# Tuning a minibinder against a fungal lectin domain

The target is the ricin B lectin domain-containing protein from Leucocoprinus birnbaumii.

Target sequence: MSLPNGNYWITSAIDNERIGRVRNETPNGYPKPIVTHTNDRGSAVWQFEVQPDGLFVLKAKGVIVGADTSGNYPVKAFVSSDPDPNEITTEWAIQLLPSSSGDLGRSGYIVDPQSNMAWTAPRSEPEYSYAVTVKPFNANDQEQKFFFTMPILD

Starting binder sequence: DEEEREATREFYRQAKEFAEKHFKELKYQYEKNGGSLESLADIMEELDFRSDAKPVIEELGGGDELFWENFFQDLVFERVVDLIEEEEKEEQ

Co-folded model of the target and the binder:
Amino acid sequence: MSLPNGNYWITSAIDNERIGRVRNETPNGYPKPIVTHTNDRGSAVWQFEVQPDGLFVLKAKGVIVGADTSGNYPVKAFVSSDPDPNEITTEWAIQLLPSSSGDLGRSGYIVDPQSNMAWTAPRSEPEYSYAVTVKPFNANDQEQKFFFTMPILD
Amino acid sequence: DEEEREATREFYRQAKEFAEKHFKELKYQYEKNGGSLESLADIMEELDFRSDAKPVIEELGGGDELFWENFFQDLVFERVVDLIEEEEKEEQ
Repeated sequence: MSLPNGNYWITSAIDNERIGRVRNETPNGYPKPIVTHTNDRGSAVWQFEVQPDGLFVLKAKGVIVGADTSGNYPVKAFVSSDPDPNEITTEWAIQLLPSSSGDLGRSGYIVDPQSNMAWTAPRSEPEYSYAVTVKPFNANDQEQKFFFTMPILD
Repeated sequence: DEEEREATREFYRQAKEFAEKHFKELKYQYEKNGGSLESLADIMEELDFRSDAKPVIEELGGGDELFWENFFQDLVFERVVDLIEEEEKEEQ
């Protein structure tokens, strides 16, 4: 089953930390990083929008997220304008793992099905957030595994 | 990969050092311009952070240089904002 449209936290399986945008970004129009260990205490809430073909547009703070999947390039939030779809992948396959009993959400991989490049989140450190990038898909790479959970809103 | 991790640590370290080096001037200009984050970002655009950033960006792997330069600027901005917030809390 696919994930329903809605709001999610995306949590890296490597360290159980959320990924998202930096809390205090400059307001310039250049694409913004998606980083590990976001410590953005307002939570890094993502909008998941399923497309007719079953792929997802993913948005961070309402902004479309994509990557150049021709190499190991960063995943970016395109804050000024939507990117050129011929250069930037913005529709992602979410390849879900089988549910485990007791799980609060689903887990899986975020993959460009045409290039087979997958979101990869290095283990974070207390002082450092690492850029999320795409790398060749490897289902055994824990840095490519994420949990998708609906945030608890007050 | 430890080599990639060390490059990332150095990238952050240089951004932090840059922020701290310029903090007094940036805070002064920020306060003189009404204390808005937009004015701080504008002031920061006038600093030559790129000469400090280029060596560490090359260590992160070739390509996408503009993205990494803007990420460096974002880290400097974040550190400056954090320092301003810390000083404002201490004044209470």

All structures here are computed, and each effect comes from comparing predicted interfaces rather than from measurement.

## Helix 1 and the central aromatic contact

Problem: The binder's Glu4 forms a salt bridge with target Lys135, while its Glu38 has no steady contact. What does Glu4Arg+Glu38Pro do?

Solution: Predicted affinity falls sharply, so the starting design remains our reference. Neither new residue holds a contact, and binder Ala41 leaves target Pro27. Charge repulsion could be responsible, as could proline distorting helix 2.

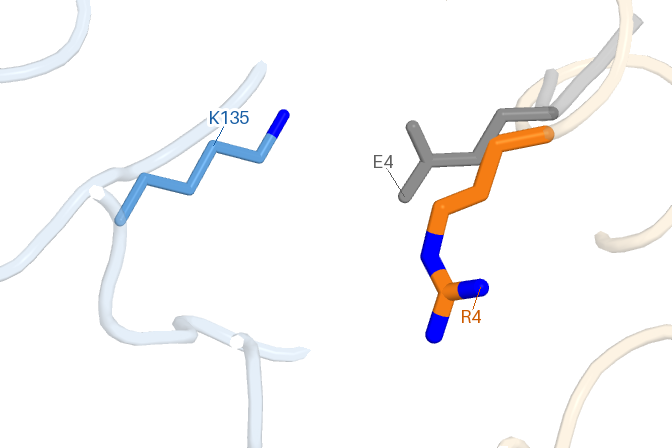
Glu4Arg beside target Lys135, with the old side chain gray, the new one orange and target residues blue. Each close-up shows one of several predicted models, with close polar atoms joined by dashes; the discussion ignores those that don't recur across predictions.

Problem: Binder Tyr12 lies against target Tyr128 and Ser129, hydrogen bonding to the latter's backbone. Binder Phe67 rests on target Pro33, Pro74 and Lys76. How does Tyr12Asn+Phe67Asp fare?

Solution: This variant is a much poorer predicted binder, with no reliable placement on the target. Replacing two rings with small polar groups probably removes too much packing surface.

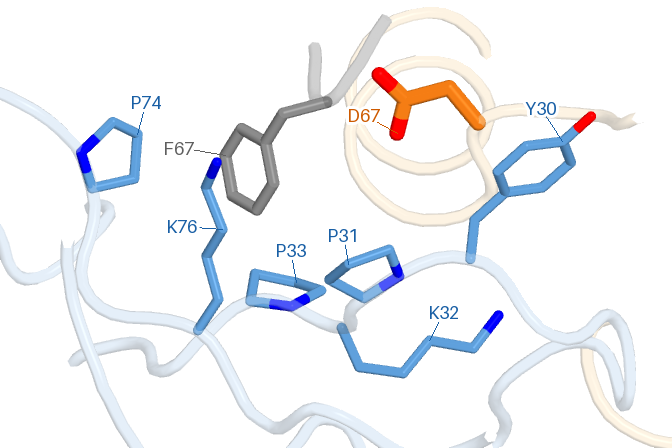
Phe67Asp overlaid on the reference pose, near target Pro33, Pro74 and Lys76.

Problem: Binder Asp74 hydrogen bonds to target Thr26, including its backbone, and pairs with target Lys32. What happens when it changes alongside the proline-facing Phe67, in Phe67Thr+Asp74Glu?

Solution: The pair is expected to hurt badly, and the pose becomes uncertain. Threonine covers less surface than a ring and glutamate may overreach, but their effects cannot be separated.

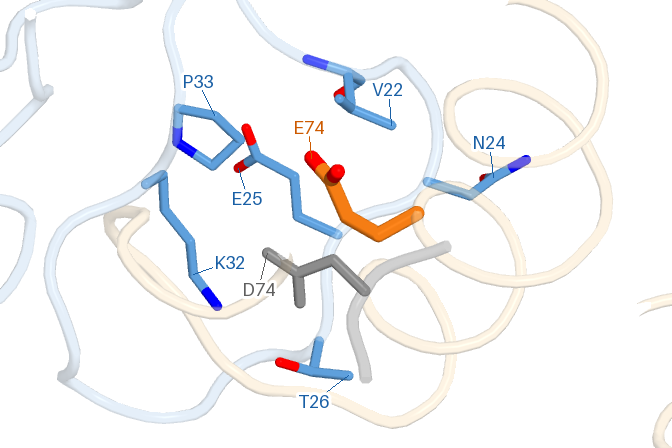
Asp74Glu overlaid on the reference pose, near target Thr26 and Lys32.

Problem: What about Tyr12Met+Phe67Tyr, at the binder positions facing target Tyr128 and the two prolines?

Solution: The mutations are predicted to be harmless, and the reference stays. Met12 loses the hydrogen bond but packs against target Tyr128, Ser129 and Tyr130. Tyr67 keeps the ring's contacts, and its backbone bonds to target Tyr30. Retaining bulk seems sufficient here.

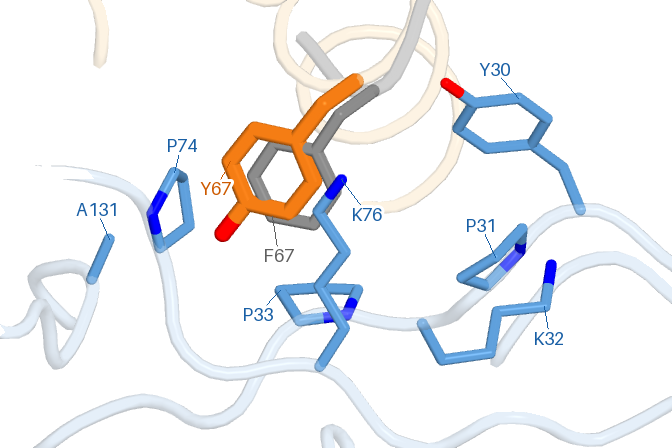
Phe67Tyr among target Tyr30, Pro33, Pro74 and Lys76.

## Helix 4 and the loop leading into it

Problem: Binder Asp64 and Asp74 form salt bridges with target Lys76 and Lys32, respectively. What is the effect of Asp64Glu+Asp74Leu?

Solution: Predicted affinity is far lower, with no dependable pose. Leucine's side chain cannot hydrogen bond, and the longer acid at 64 may also fit poorly.

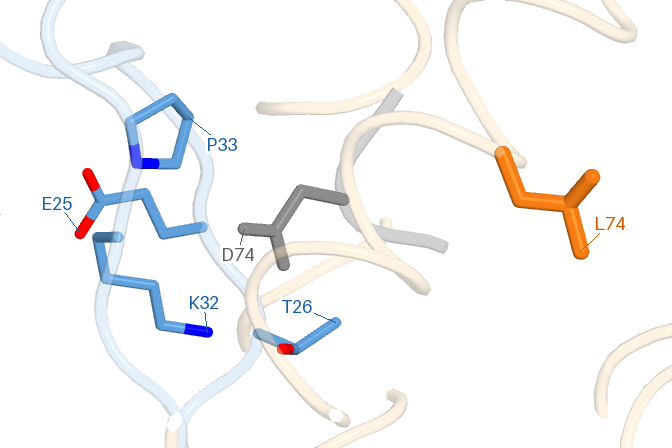
Asp74Leu overlaid on the reference pose, beside target Thr26 and Lys32.

Problem: Binder Phe77 covers target Asn24, Glu25 and Thr26, next to where binder Asp74 bonds. How does Asp74Glu+Phe77Lys compare?

Solution: It is predicted to be very harmful, leaving the binding mode unresolved. Losing the flat ring is a plausible cause, though Asp74Glu has now appeared in two large drops.

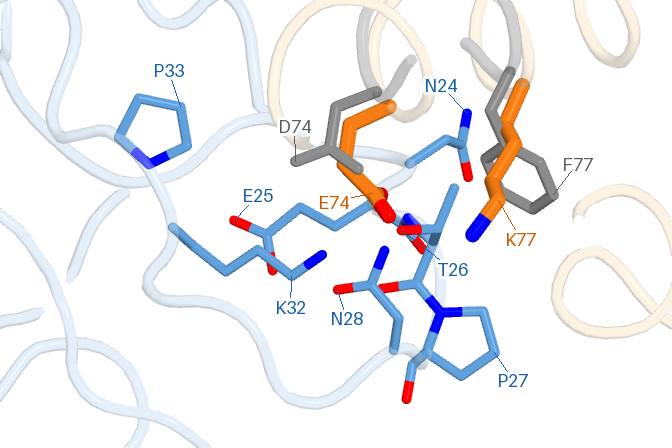
Asp74Glu+Phe77Lys overlaid on the reference pose, along target Asn24, Glu25, Thr26 and Lys32.

Problem: Binder Glu78 touches target Val22, and binder Phe67 sits on the prolines. What comes of Phe67Val+Glu78Ile?

Solution: Predicted affinity drops steeply, and no convincing pose emerges. Hydrophobicity alone may not suffice: valine is much smaller than phenylalanine, and both new residues favor helices less.

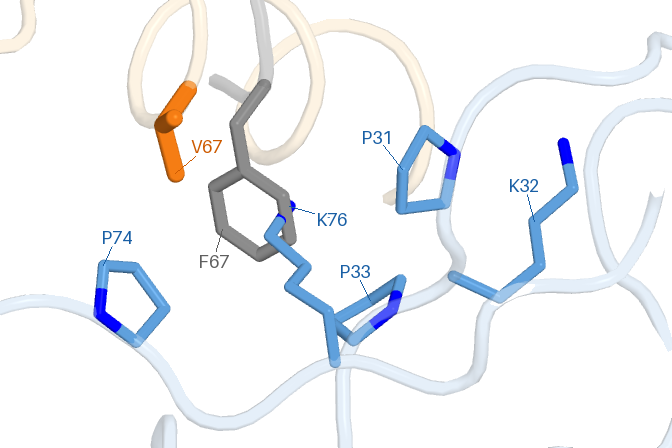
Phe67Val near target Pro33, Pro74 and Lys76.

Problem: Binder Asp82 pairs with target Arg23, while binder Phe77 lies along target residues 24 to 26. Does Phe77Tyr+Asp82Glu make a difference?

Solution: Predicted affinity is about the same, so neither mutation is kept. Tyr77 preserves the packing, Glu82 has no lasting contact, and binder Glu4 loses target Lys135. Those two salt bridges appear dispensable.

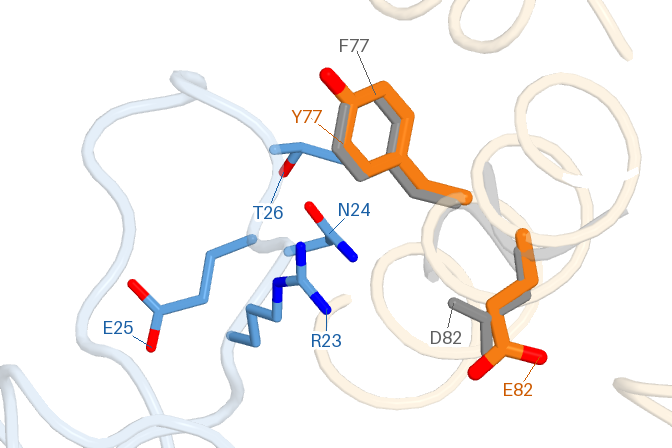
Phe77Tyr+Asp82Glu beside target Arg23, Asn24, Glu25 and Thr26.

Problem: Binder Leu66 leans on target Tyr30, and binder Glu78 on target Val22. What does Leu66Glu+Glu78Asp bring?

Solution: This is a better predicted binder and becomes the reference. Glu66 still touches Tyr30, now joined by binder Phe67. Asp78 keeps Val22 and adds hydrogen bonds to target Asn39 and Asn24, including the latter's backbone. The shorter acid seems well placed for these partners, although the mutations are only tested together.

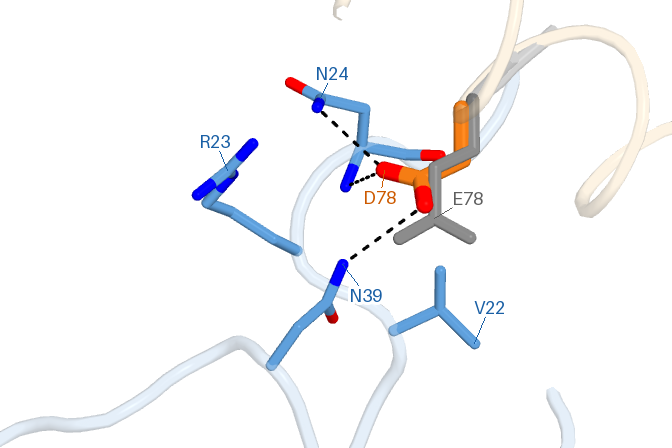
Glu78Asp among target Val22, Arg23, Asn24 and Asn39.

Problem: Binder Asp78 now bonds to target Asn24 and Asn39, and binder Val81 also touches Asn24. Where does Asp78Tyr+Val81Ala lead?

Solution: Predicted affinity is much lower. Both new residues touch Asn24, but the hydrogen bonds from position 78 disappear, as does one between binder Asn70 and target Asn28. Packing apparently cannot replace that polar network.

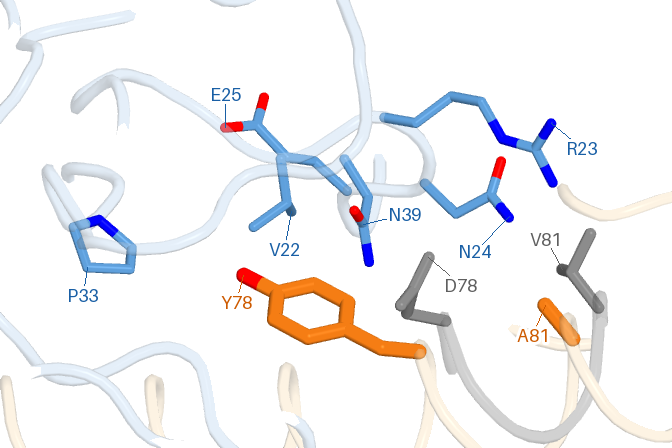
Asp78Tyr+Val81Ala near target Val22, Asn24 and Asn39.

Problem: Binder Asp64 pairs with target Lys76, and binder Phe67 contacts target Tyr30, Lys76 and both prolines. How does Asp64Trp+Phe67Tyr do?

Solution: The combination is expected to hurt substantially. Trp64 rests on target Asp68, Tyr73 and Lys76 without a salt bridge, and Tyr67 loses Tyr30. Since Phe67Tyr was tolerated earlier, tryptophan is the likelier cause, though the reference has since changed.

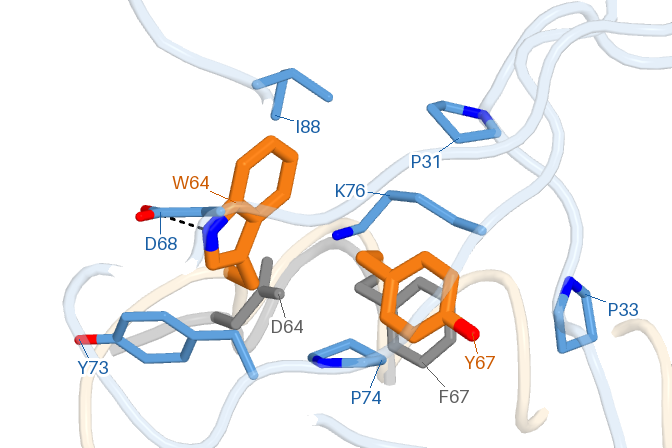
Asp64Trp+Phe67Tyr near target Pro33, Asp68, Tyr73, Pro74 and Lys76.

## Helix 1 and its partners across the interface

Problem: Binder Thr8 touches target Tyr130. Binder Tyr12 lies along target residues 128 to 130, bonding to Ser129's backbone. What follows from Thr8Gln+Tyr12Phe?

Solution: Predicted affinity rises, making this the new reference. Gln8 keeps Tyr130 and hydrogen bonds to the backbone of target Ala131, while Phe12 retains only Tyr128. Glutamine's longer reach may outweigh the lost tyrosine bond.

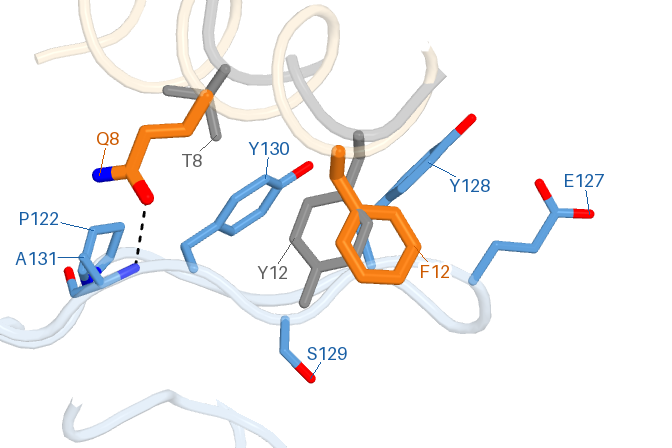
Thr8Gln+Tyr12Phe beside target Tyr128, Ser129, Tyr130 and Ala131.

Problem: Binder Asp1 sits near the like-charged target Glu143, and binder Asp74 engages target Glu25, Thr26 and Lys32. What does Asp1Ser+Asp74Lys do?

Solution: Predicted affinity hardly moves, and the reference stands. Ser1 bonds through its backbone to Glu143. Lys74 gives up the salt bridge but touches Thr26 and bonds to target Asn24's backbone. Position 74 can evidently find other polar partners, though relieved repulsion at position 1 may mask a cost.

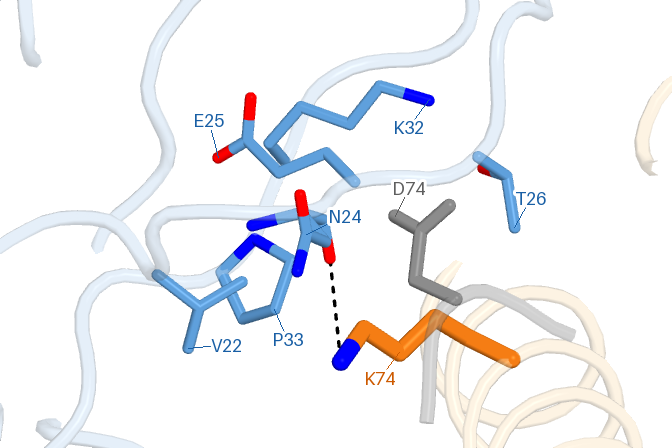
Asp74Lys near target Asn24, Glu25, Thr26 and Lys32.

Problem: Binder Arg9 pairs with target Glu125 and lies against target Tyr128 and Tyr130. Binder Phe67 still covers Tyr30 and the prolines on the target. How does Arg9Ile+Phe67Glu fare?

Solution: The variant is a far poorer predicted binder. Ile9 keeps only Tyr130, while Glu67 forms a salt bridge with target Lys76 but abandons Tyr30 and both prolines. One new charge pair probably cannot offset losses at two sites.

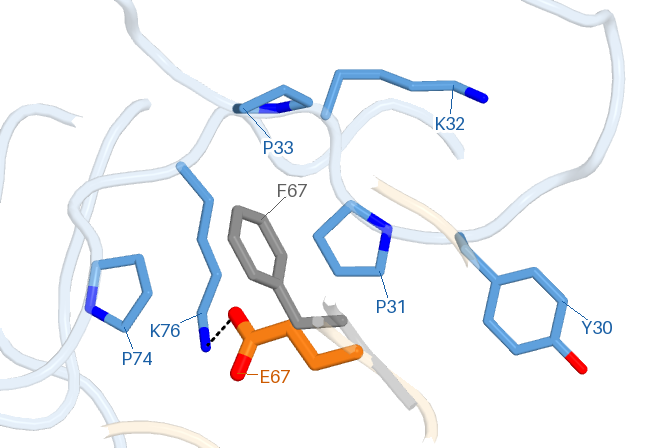
Phe67Glu among target Tyr30, Pro33, Pro74 and Lys76.

Problem: Binder Arg13 rests against target Tyr128, and binder Asp82 pairs with target Arg23. What about Arg13Glu+Asp82Glu?

Solution: The pair is predicted to be helpful, and both mutations are kept. Glu13 adds a hydrogen bond to Tyr128, Glu82 has no stable contact, and binder Phe71 reaches target Ala131. Asp82Glu appeared earlier in a neutral variant, which suggests, without proving, that Glu13 supplies the gain.

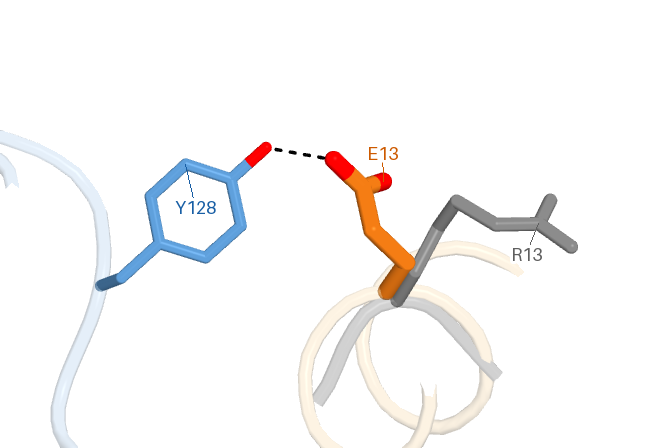
Arg13Glu beside target Tyr128.

## What the target wants

The best design carries Thr8Gln+Tyr12Phe+Arg13Glu+Leu66Glu+Glu78Asp+Asp82Glu. It has a confidently modelled interface and is a far better predicted binder than the start.

Final binder sequence: DEEEREAQREFFEQAKEFAEKHFKELKYQYEKNGGSLESLADIMEELDFRSDAKPVIEELGGGDEEFWENFFQDLVFDRVVELIEEEEKEEQ

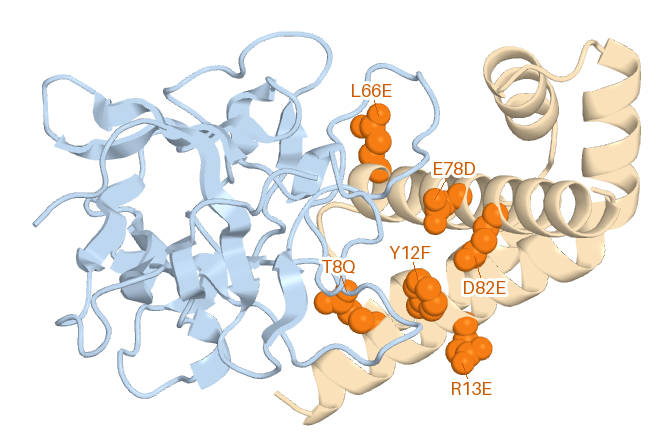
The whole final complex, with the target pale blue, the binder pale orange and the changed side chains as orange spheres.

The predictions favor an aromatic ring at binder position 67, over target Pro33 and Pro74, and another at 77, along target residues 24 to 26. Binder Trp68 and Phe71 extend the packing but were never varied. Position 12 suits a large, mostly nonpolar side chain against target Tyr128.

Around this packing, the predictions favor well-placed polar groups on the binder: Asp78 for target Asn24 and Asn39, Gln8 for target Ala131's backbone, and Glu13 for target Tyr128. Binder Asp64, Arg9 and Asp74 are worth keeping for target Lys76, Glu125 and Lys32, although lysine at 74 is tolerated alongside Ser1. The salt bridge from position 82 looks optional.

Because mutations come in pairs, individual blame is uncertain. Still, the predictions argue against small or acidic residues at binder position 67, lysine at 77, glutamate or leucine at 74, bulky hydrophobic residues at 64 or 78, and proline within helix 2.